User: The target is a DUF4326 domain-containing protein from Stappiaceae.

Target sequence: MTPKRIQMTRNKPWRCEAPEAVKVDRSTKWGNPFRIGDDMPGAPGVPMDAEDVCQCFELLTIPTLPVHELTDKDLACWCAPGAPCHADVLLKYANRCAGQSSADGEM

Starting binder: SNPFAFMEPEDLREKILETITKLLETDDDNEEELLAGIPEELAEVLRKLVRKHKARIRALRRRRRQ

The predicted pose of the binder on its target:
């Protein structure tokens, strides 16, 4: 079973369906510190969009996180399904193994 | 293979910030030199980010030089 992103909602019991999922929203250390509309780090006057904040998370925040703690865990966040989300970045780095059967994550 | 295992996180972060600044300000031919020492996967992300915004920033700079 491949770890996946799970949308948190107030009206759905996501914890009942995924009791081992880890919250990665801004209430946790896994949250994305970059906000849509804020200036891009290193580039004053360049506001970030949804894709930019995920790329900045990958470049600047992922190296500081103990992502191995998230290996094989579903990740819960507020982002809408299909929207760019830092949880997808966490899934990528948390599940990078030398395994041959999954898509090659070594590159 | 963990691309971050050989560098302190704060040093990598500082280098990436410096590289974003330089790549957005510099001419095209220095790109690969500025990316030297950055793990290739992150370098690819950085190239995409910079290319997206670089054309806009360069147009703004051209108007200021006139």
């Amino acid at each position: 079973m491949t770890p996946k992103r799970i949308q948190m909602t107030r009206n759905k019991p996501w914890r009942c369906e995924a009791p081992e999922a880890v919250k990665v929203d801004r209430s946790t250390k896994w949250g994305n510190p970059f906000r849509i509309g804020d200036d891009m780090p290193g580039a004053p006057g360049v506001p970030m969009d949804a894709e930019d904040v995920c790329q900045c998370f990958e470049l600047l925040t992922i190296p500081t996180l103990p992502v191995h703690e998230l290996t094989d865990k579903d990740l819960a966040c507020w982002c809408a399904p299909g929207a760019p989300c830092h949880a997808d970045v966490l899934l990528k780095y948390a599940n990078r193994c030398a395994g041959q059967s999954s898509a090659d994550g070594e590159m | 293979s963990n691309p971050f295992a050989f560098m302190e996180p704060e040093d990598l972060r500082e280098k990436i910030l410096e590289t974003i600044t330089k790549l957005l300000e510099t001419d095209d031919d220095n790109e690969e030199e500025l990316l030297a020492g950055i793990p290739e996967e992150l370098a690819e992300v950085l190239r995409k980010l910079v290319r997206k915004h670089k054309a806009r920033i360069r147009a703004l700079r051209r108007r200021r030089r006139q």

Model: Every structure here is a model of target and binder together, and every binding outcome is predicted from those models, not measured.

User: What do Val45Met and Leu49Val do in the binder's third helix?

Model: They are predicted to be neutral. Met45 keeps the target's Glu58 and Leu59 but loses Gln55, while the shorter Val49 holds target Gln55 and gives up Met40 and Asp52. The starting binder remains the template, the best design so far.

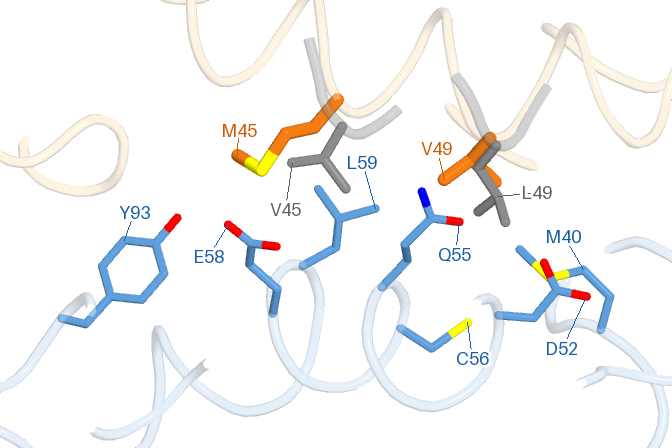
Leu49Val and Val45Met near target Met40, Gln55, Glu58 and Leu59, with old side chains gray, new ones orange and target residues blue. The close-ups each come from a single predicted structure, whose polar contacts are dashed; only those that persist from model to model count as bonds in the text.

User: What about Met7Ile in the opening loop and Ile16Thr in the first helix?

Model: This pair is predicted to be tolerated, without displacing the template. Position 7 has no steady target contact either way. Thr16, branched like isoleucine but smaller and more polar, still rests on target Leu59 and Leu60.

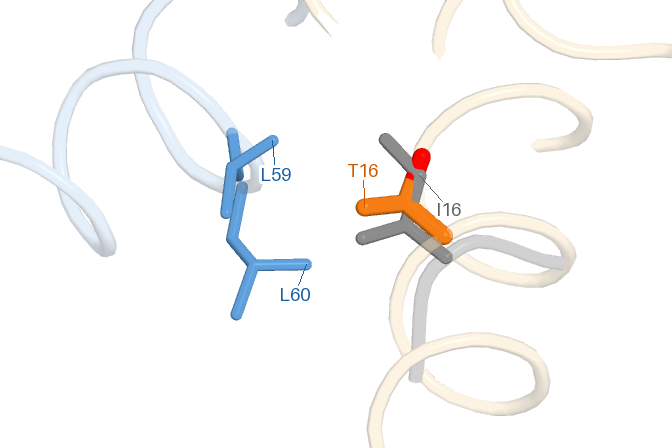
Ile16Thr beside target Leu59 and Leu60.

User: And Ile20Thr alone, in the first helix?

Model: It is expected neither to help nor to hurt, so the template stays. Ile20 lies against target Gly42, whereas Thr20 only grazes Pro41, suggesting that the original contact contributes little.

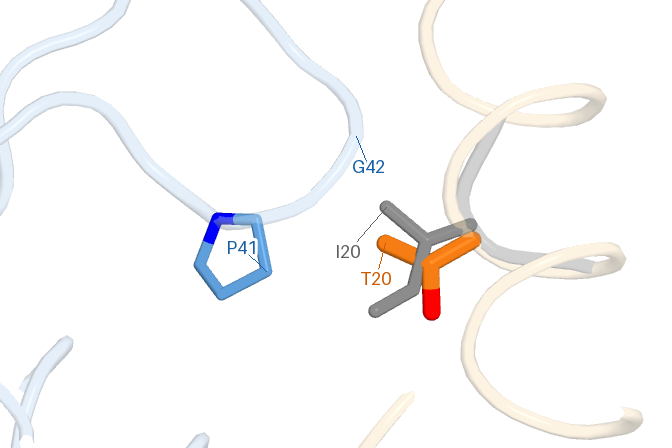
Ile20Thr near target Pro41 and Gly42.

User: Suppose Ile20Met is paired with Leu49Phe?

Model: The design is predicted to bind about as tightly as the template, which stands. Met20 trades the target's Gly42 for Pro41, Leu59 and Leu60. Phe49 keeps target Met40 and Gln55, loses Asp52 and reaches Cys56 and Leu59. Binder Thr21 loses its hydrogen bond to target Gly42, perhaps offsetting the new packing.

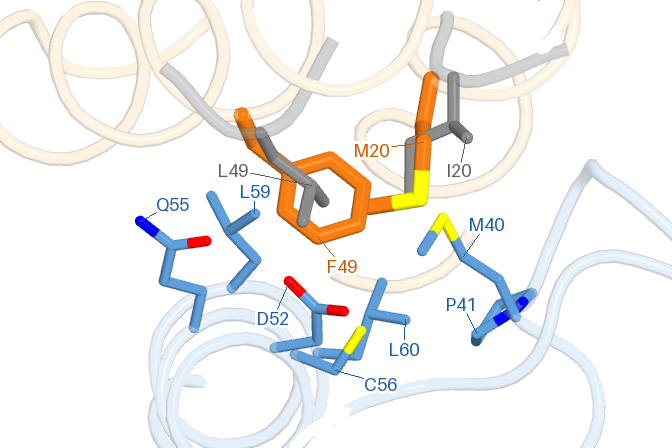
Leu49Phe and Ile20Met among target Met40, Pro41, Cys56, Leu59 and Leu60.

User: How do Pro3Val in the opening loop and Glu25Asn in the first helix fare?

Model: They are predicted to be beneficial, and this design becomes the template. Neither Pro3 nor Val3 steadily touches the target. Nor does Glu25, but Asn25 hydrogen-bonds to the backbone of target Gly42, and binder Glu41 gains contact with target Tyr93. An amide can donate a hydrogen bond where a carboxylate cannot, a plausible explanation, though neither edit is tested alone.

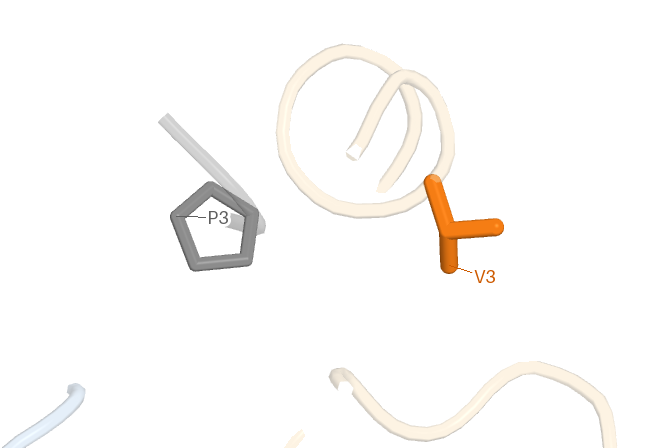
Pro3Val, with the old binder overlaid on the new pose and no target residue close enough to draw.

User: What happens with Ile16Val and Val45Phe?

Model: This design is expected to be a far weaker binder and is dropped. Val16 retains target Leu59 and Leu60. Val45 nestles against target Gln55, Glu58 and Leu59, but Phe45 merely brushes Leu59. Binder Arg13 also leaves target Leu60, and the Asn25 hydrogen bond disappears. The ring may be too bulky here, shifting the binder.

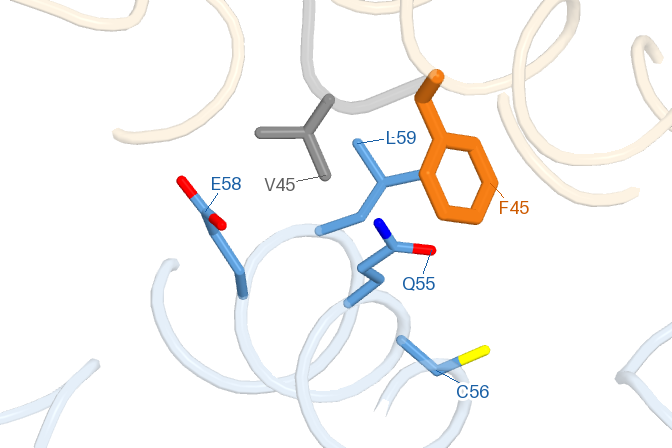
Val45Phe near target Gln55, Cys56, Glu58 and Leu59.

User: What about Leu12Arg in the first helix with His53Arg in the third?

Model: Together they are expected to hurt, so the template is unchanged. Leu12 sits against target Pro63, which Arg12 hardly reaches. Arg53 keeps target Met40 and Val46, swaps a hydrogen bond to Asp52 for a salt bridge, and bonds to the Pro47 backbone. Lost nonpolar packing and the loss of binder Asn25's hydrogen bond may outweigh those gains.

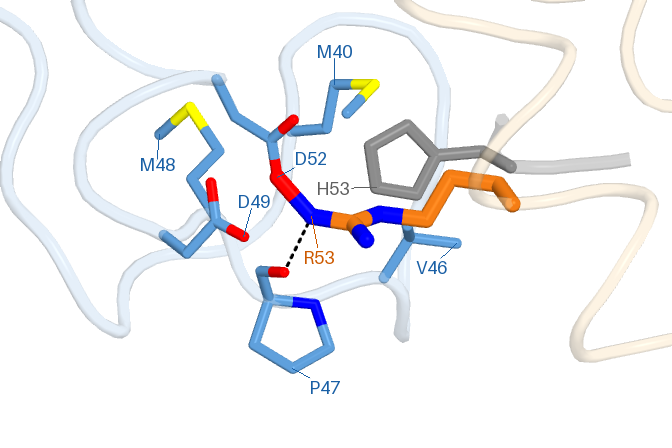
His53Arg among target Met40, Val46, Pro47 and Asp52.

User: And His53Asn by itself?

Model: The design is predicted to bind more tightly and becomes the template. Asn53 preserves histidine's hydrogen bond to target Asp52 while shedding its packing against Met40, Val46 and Asp52. A compact polar group may fit more comfortably, but the contacts alone do not explain the gain.

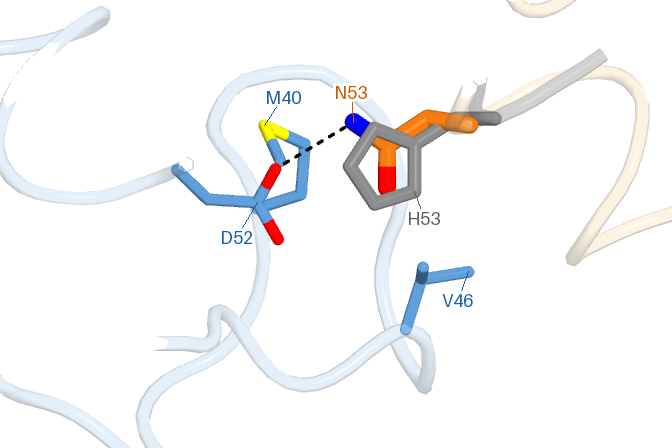
His53Asn beside target Met40, Val46 and Asp52.

User: What comes of Leu24Val in the first helix and Leu42Arg in the third?

Model: The pair is predicted to be deleterious and is left behind. Val24 settles against target Ala43, which Leu24 only skims. Arg42 exchanges leucine's packing on target Glu58 and Leu59 for a hydrogen bond to the Glu58 backbone and contact with Pro63. Losing nonpolar cover over Leu59 is a possible cost.

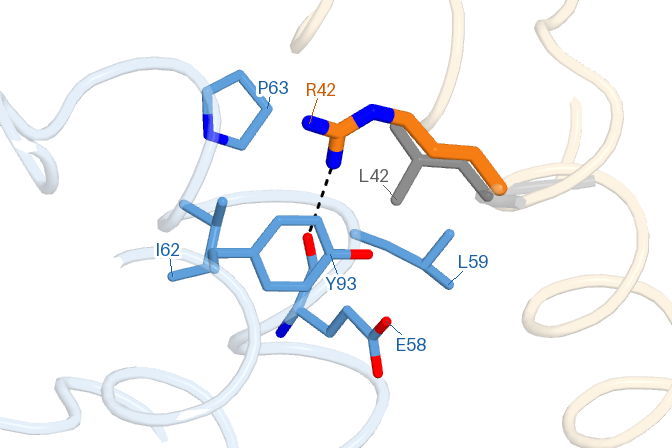
Leu42Arg near target Glu58, Leu59 and Pro63.

User: What if Ile16Val comes with Val45Ala?

Model: That is predicted to be tolerated, and the template stays. Val16 again keeps target Leu59 and Leu60, while Ala45 holds Leu59 and trades Gln55 for Glu58. Although the template has since changed, this points to Phe45 as the likely problem in the earlier Val16 design.

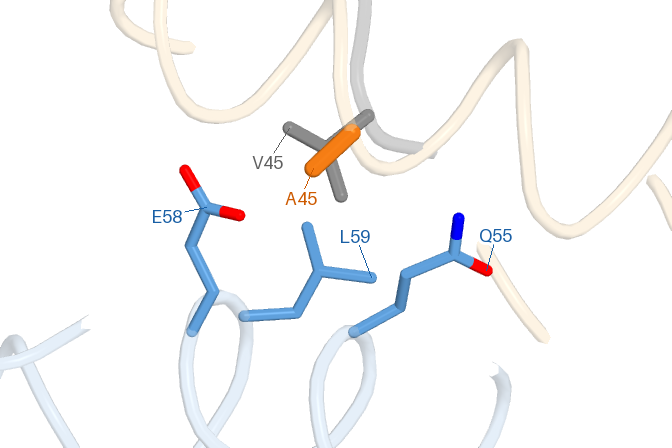
Val45Ala beside target Gln55, Glu58 and Leu59.

User: How about Ser1Glu and Phe4Trp in the opening loop?

Model: This design is predicted to bind more weakly and is not kept. Like serine, Glu1 makes only glancing contact around target Leu65. Trp4 keeps phenylalanine's contact with target Tyr93 and adds Pro63, so the contacts offer no clear reason for the decline.

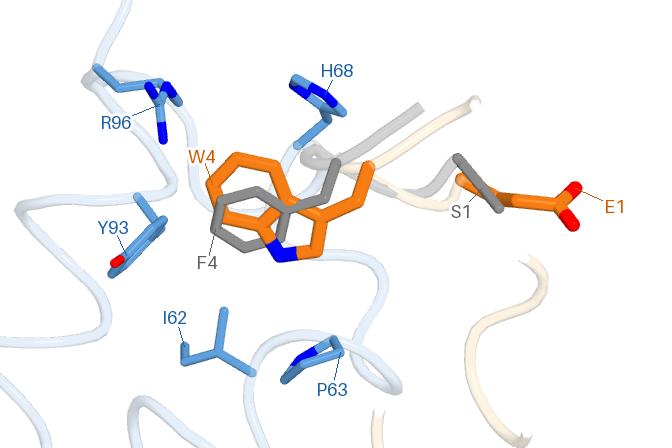
Phe4Trp and Ser1Glu with target Pro63, His68, Tyr93 and Arg96.

User: And Ile16Met with Thr21Ser, both in the first helix?

Model: They are predicted to be damaging, so the template holds. Met16 still meets target Leu59 and Leu60, but Ser21 nearly loses threonine's contact with Gly42, and binder Phe4 leaves target Tyr93. Both edits remove branching near the backbone, and either could loosen the fit.

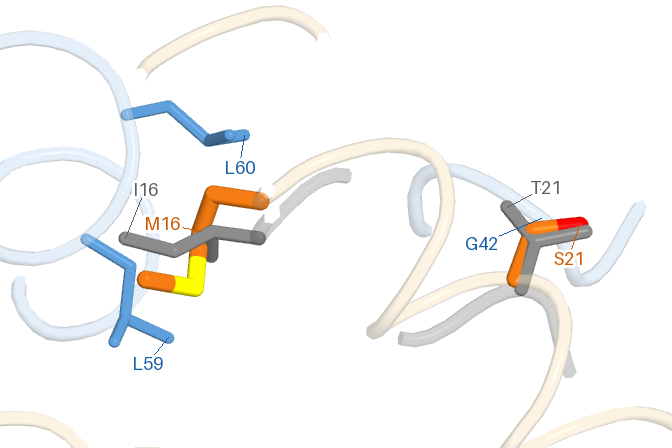
Ile16Met and Thr21Ser near target Gly42, Leu59 and Leu60.

User: What do Lys52His and Asn53Leu do in the third helix?

Model: They are expected to hurt and are discarded. Lys52 forms salt bridges with target Asp49, Glu51 and Asp52, whereas the mostly uncharged His52 only hydrogen-bonds to Asp49. Leu53 touches target Met40 but gives up the hydrogen bond to Asp52. The acidic patch probably ends up less well matched, despite a new salt bridge from binder Arg56 to target Asp49.

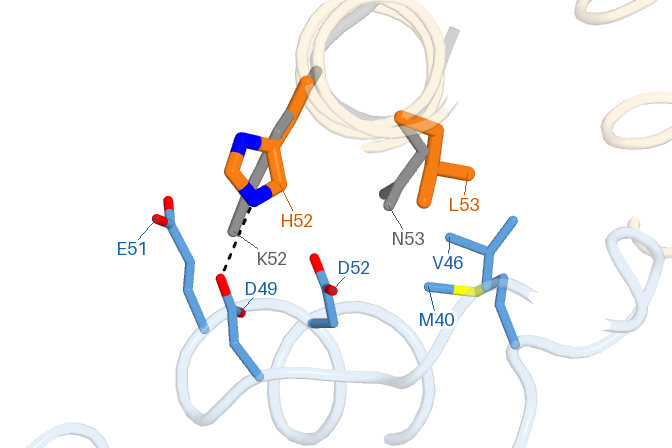
Lys52His and Asn53Leu with target Met40, Asp49, Glu51 and Asp52.

User: What about Thr19Ala in the first helix and Leu46Val in the third?

Model: These are predicted to be neutral, leaving the template as it is. Neither residue at position 19 steadily engages the target, and the shorter Val46 still reaches target Leu59.

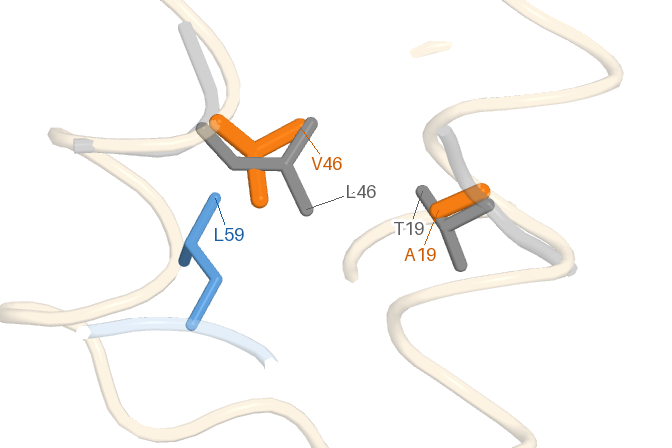
Leu46Val and Thr19Ala, shown with target Leu59.

User: How does Ile16Thr combine with Leu49Phe?

Model: The combination is predicted to be advantageous and becomes the template. Thr16 retains target Leu59 and Leu60. Phe49 keeps leucine's contacts with target Met40, Asp52 and Gln55 and adds Cys56 and Leu59, while binder Leu24 gains target Met40. The ring may fill this surface better, but each edit appears in an earlier neutral design, so any benefit seems to depend on context.

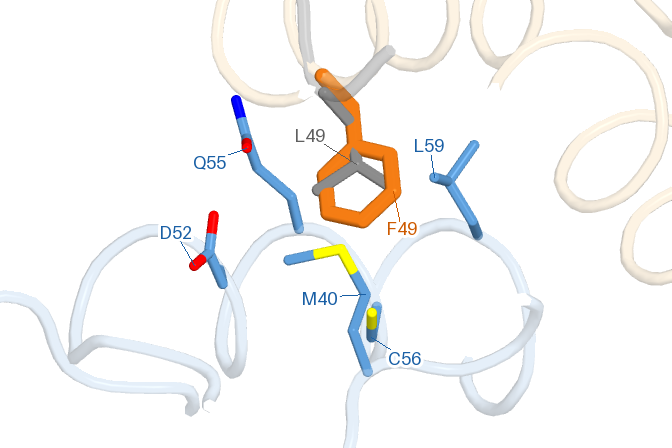
Leu49Phe among target Met40, Asp52, Gln55, Cys56 and Leu59.

User: And Lys48Arg with Ala55Pro, in the third helix?

Model: This design is expected to be a stronger binder and takes over as the template. Arg48, like lysine, only grazes target Gln55, and position 55 has no steady contact before or after. Binder Val3 gains contact with target Tyr93, but the edited residues' contacts do not explain the result, and proline usually strains a helix.

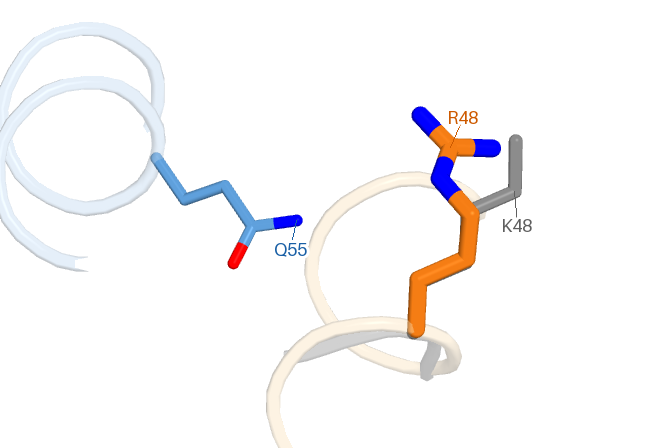
Lys48Arg near target Gln55.

User: What does Arg62Ala do, farther along that helix?

Model: It is predicted to be neutral and is not carried forward. Neither side chain makes lasting contact with the target, so this charge appears dispensable.

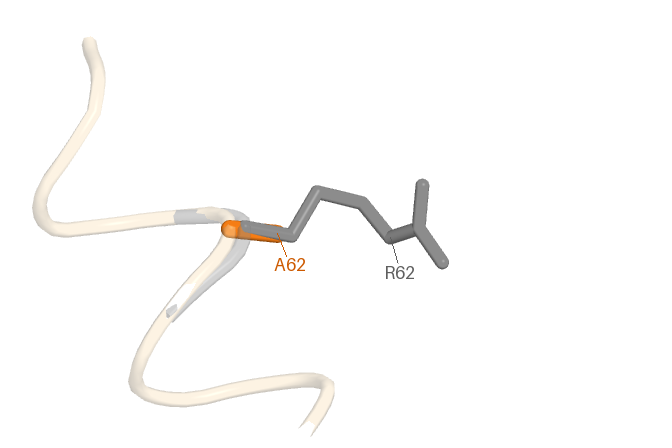
Arg62Ala, with no target residue near enough to show.

User: Which design is best overall, and what does this target want from a binder?

Model: The best carries Pro3Val, Ile16Thr, Glu25Asn, Lys48Arg, Leu49Phe, His53Asn and Ala55Pro. It is predicted to bind far more tightly than the starting binder, with a confidently modeled interface.

Its sequence: SNVFAFMEPEDLREKTLETITKLLNTDDDNEEELLAGIPEELAEVLRRFVRKNKPRIRALRRRRRQ

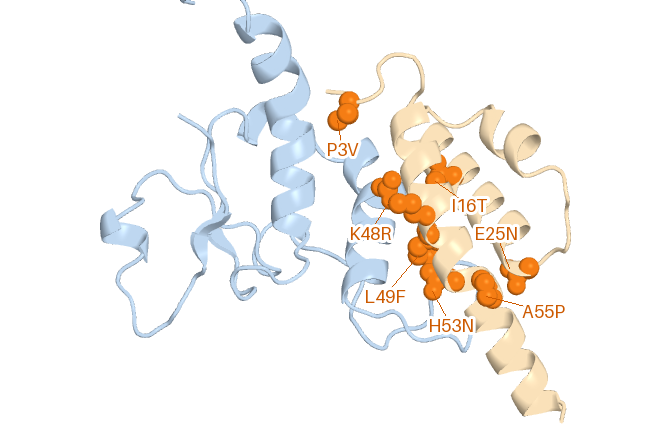
The whole final complex, with the target pale blue, the binder pale orange and side chains that differ from the start as orange spheres.

The predictions favor largely nonpolar cover for the target's Leu59, Leu60 and Pro63, supplied by binder Phe4, Leu12, Thr16, Leu17, Ile20, Leu42, Val45 and Leu46. Positions 16, 20, 45 and 46 accept smaller side chains, while position 49 can use an aromatic ring against target Met40, Gln55 and Cys56.

Around that core, they favor matched polar partners: binder Asn25 at the target's Gly42 backbone, a compact Asn53 at target Asp52, a positive Lys52 at the acidic patch, and a negative Glu41, never varied here, at target Lys92 and Arg96.

They argue most against a bulky ring at binder position 45, and also against arginine at 12 or 42 and against removing the charge at 52 together with the hydrogen bond at 53. Ser1Glu with Phe4Trp and Ile16Met with Thr21Ser are disfavored too. All these warnings come from paired edits, so blame on any single residue remains an inference.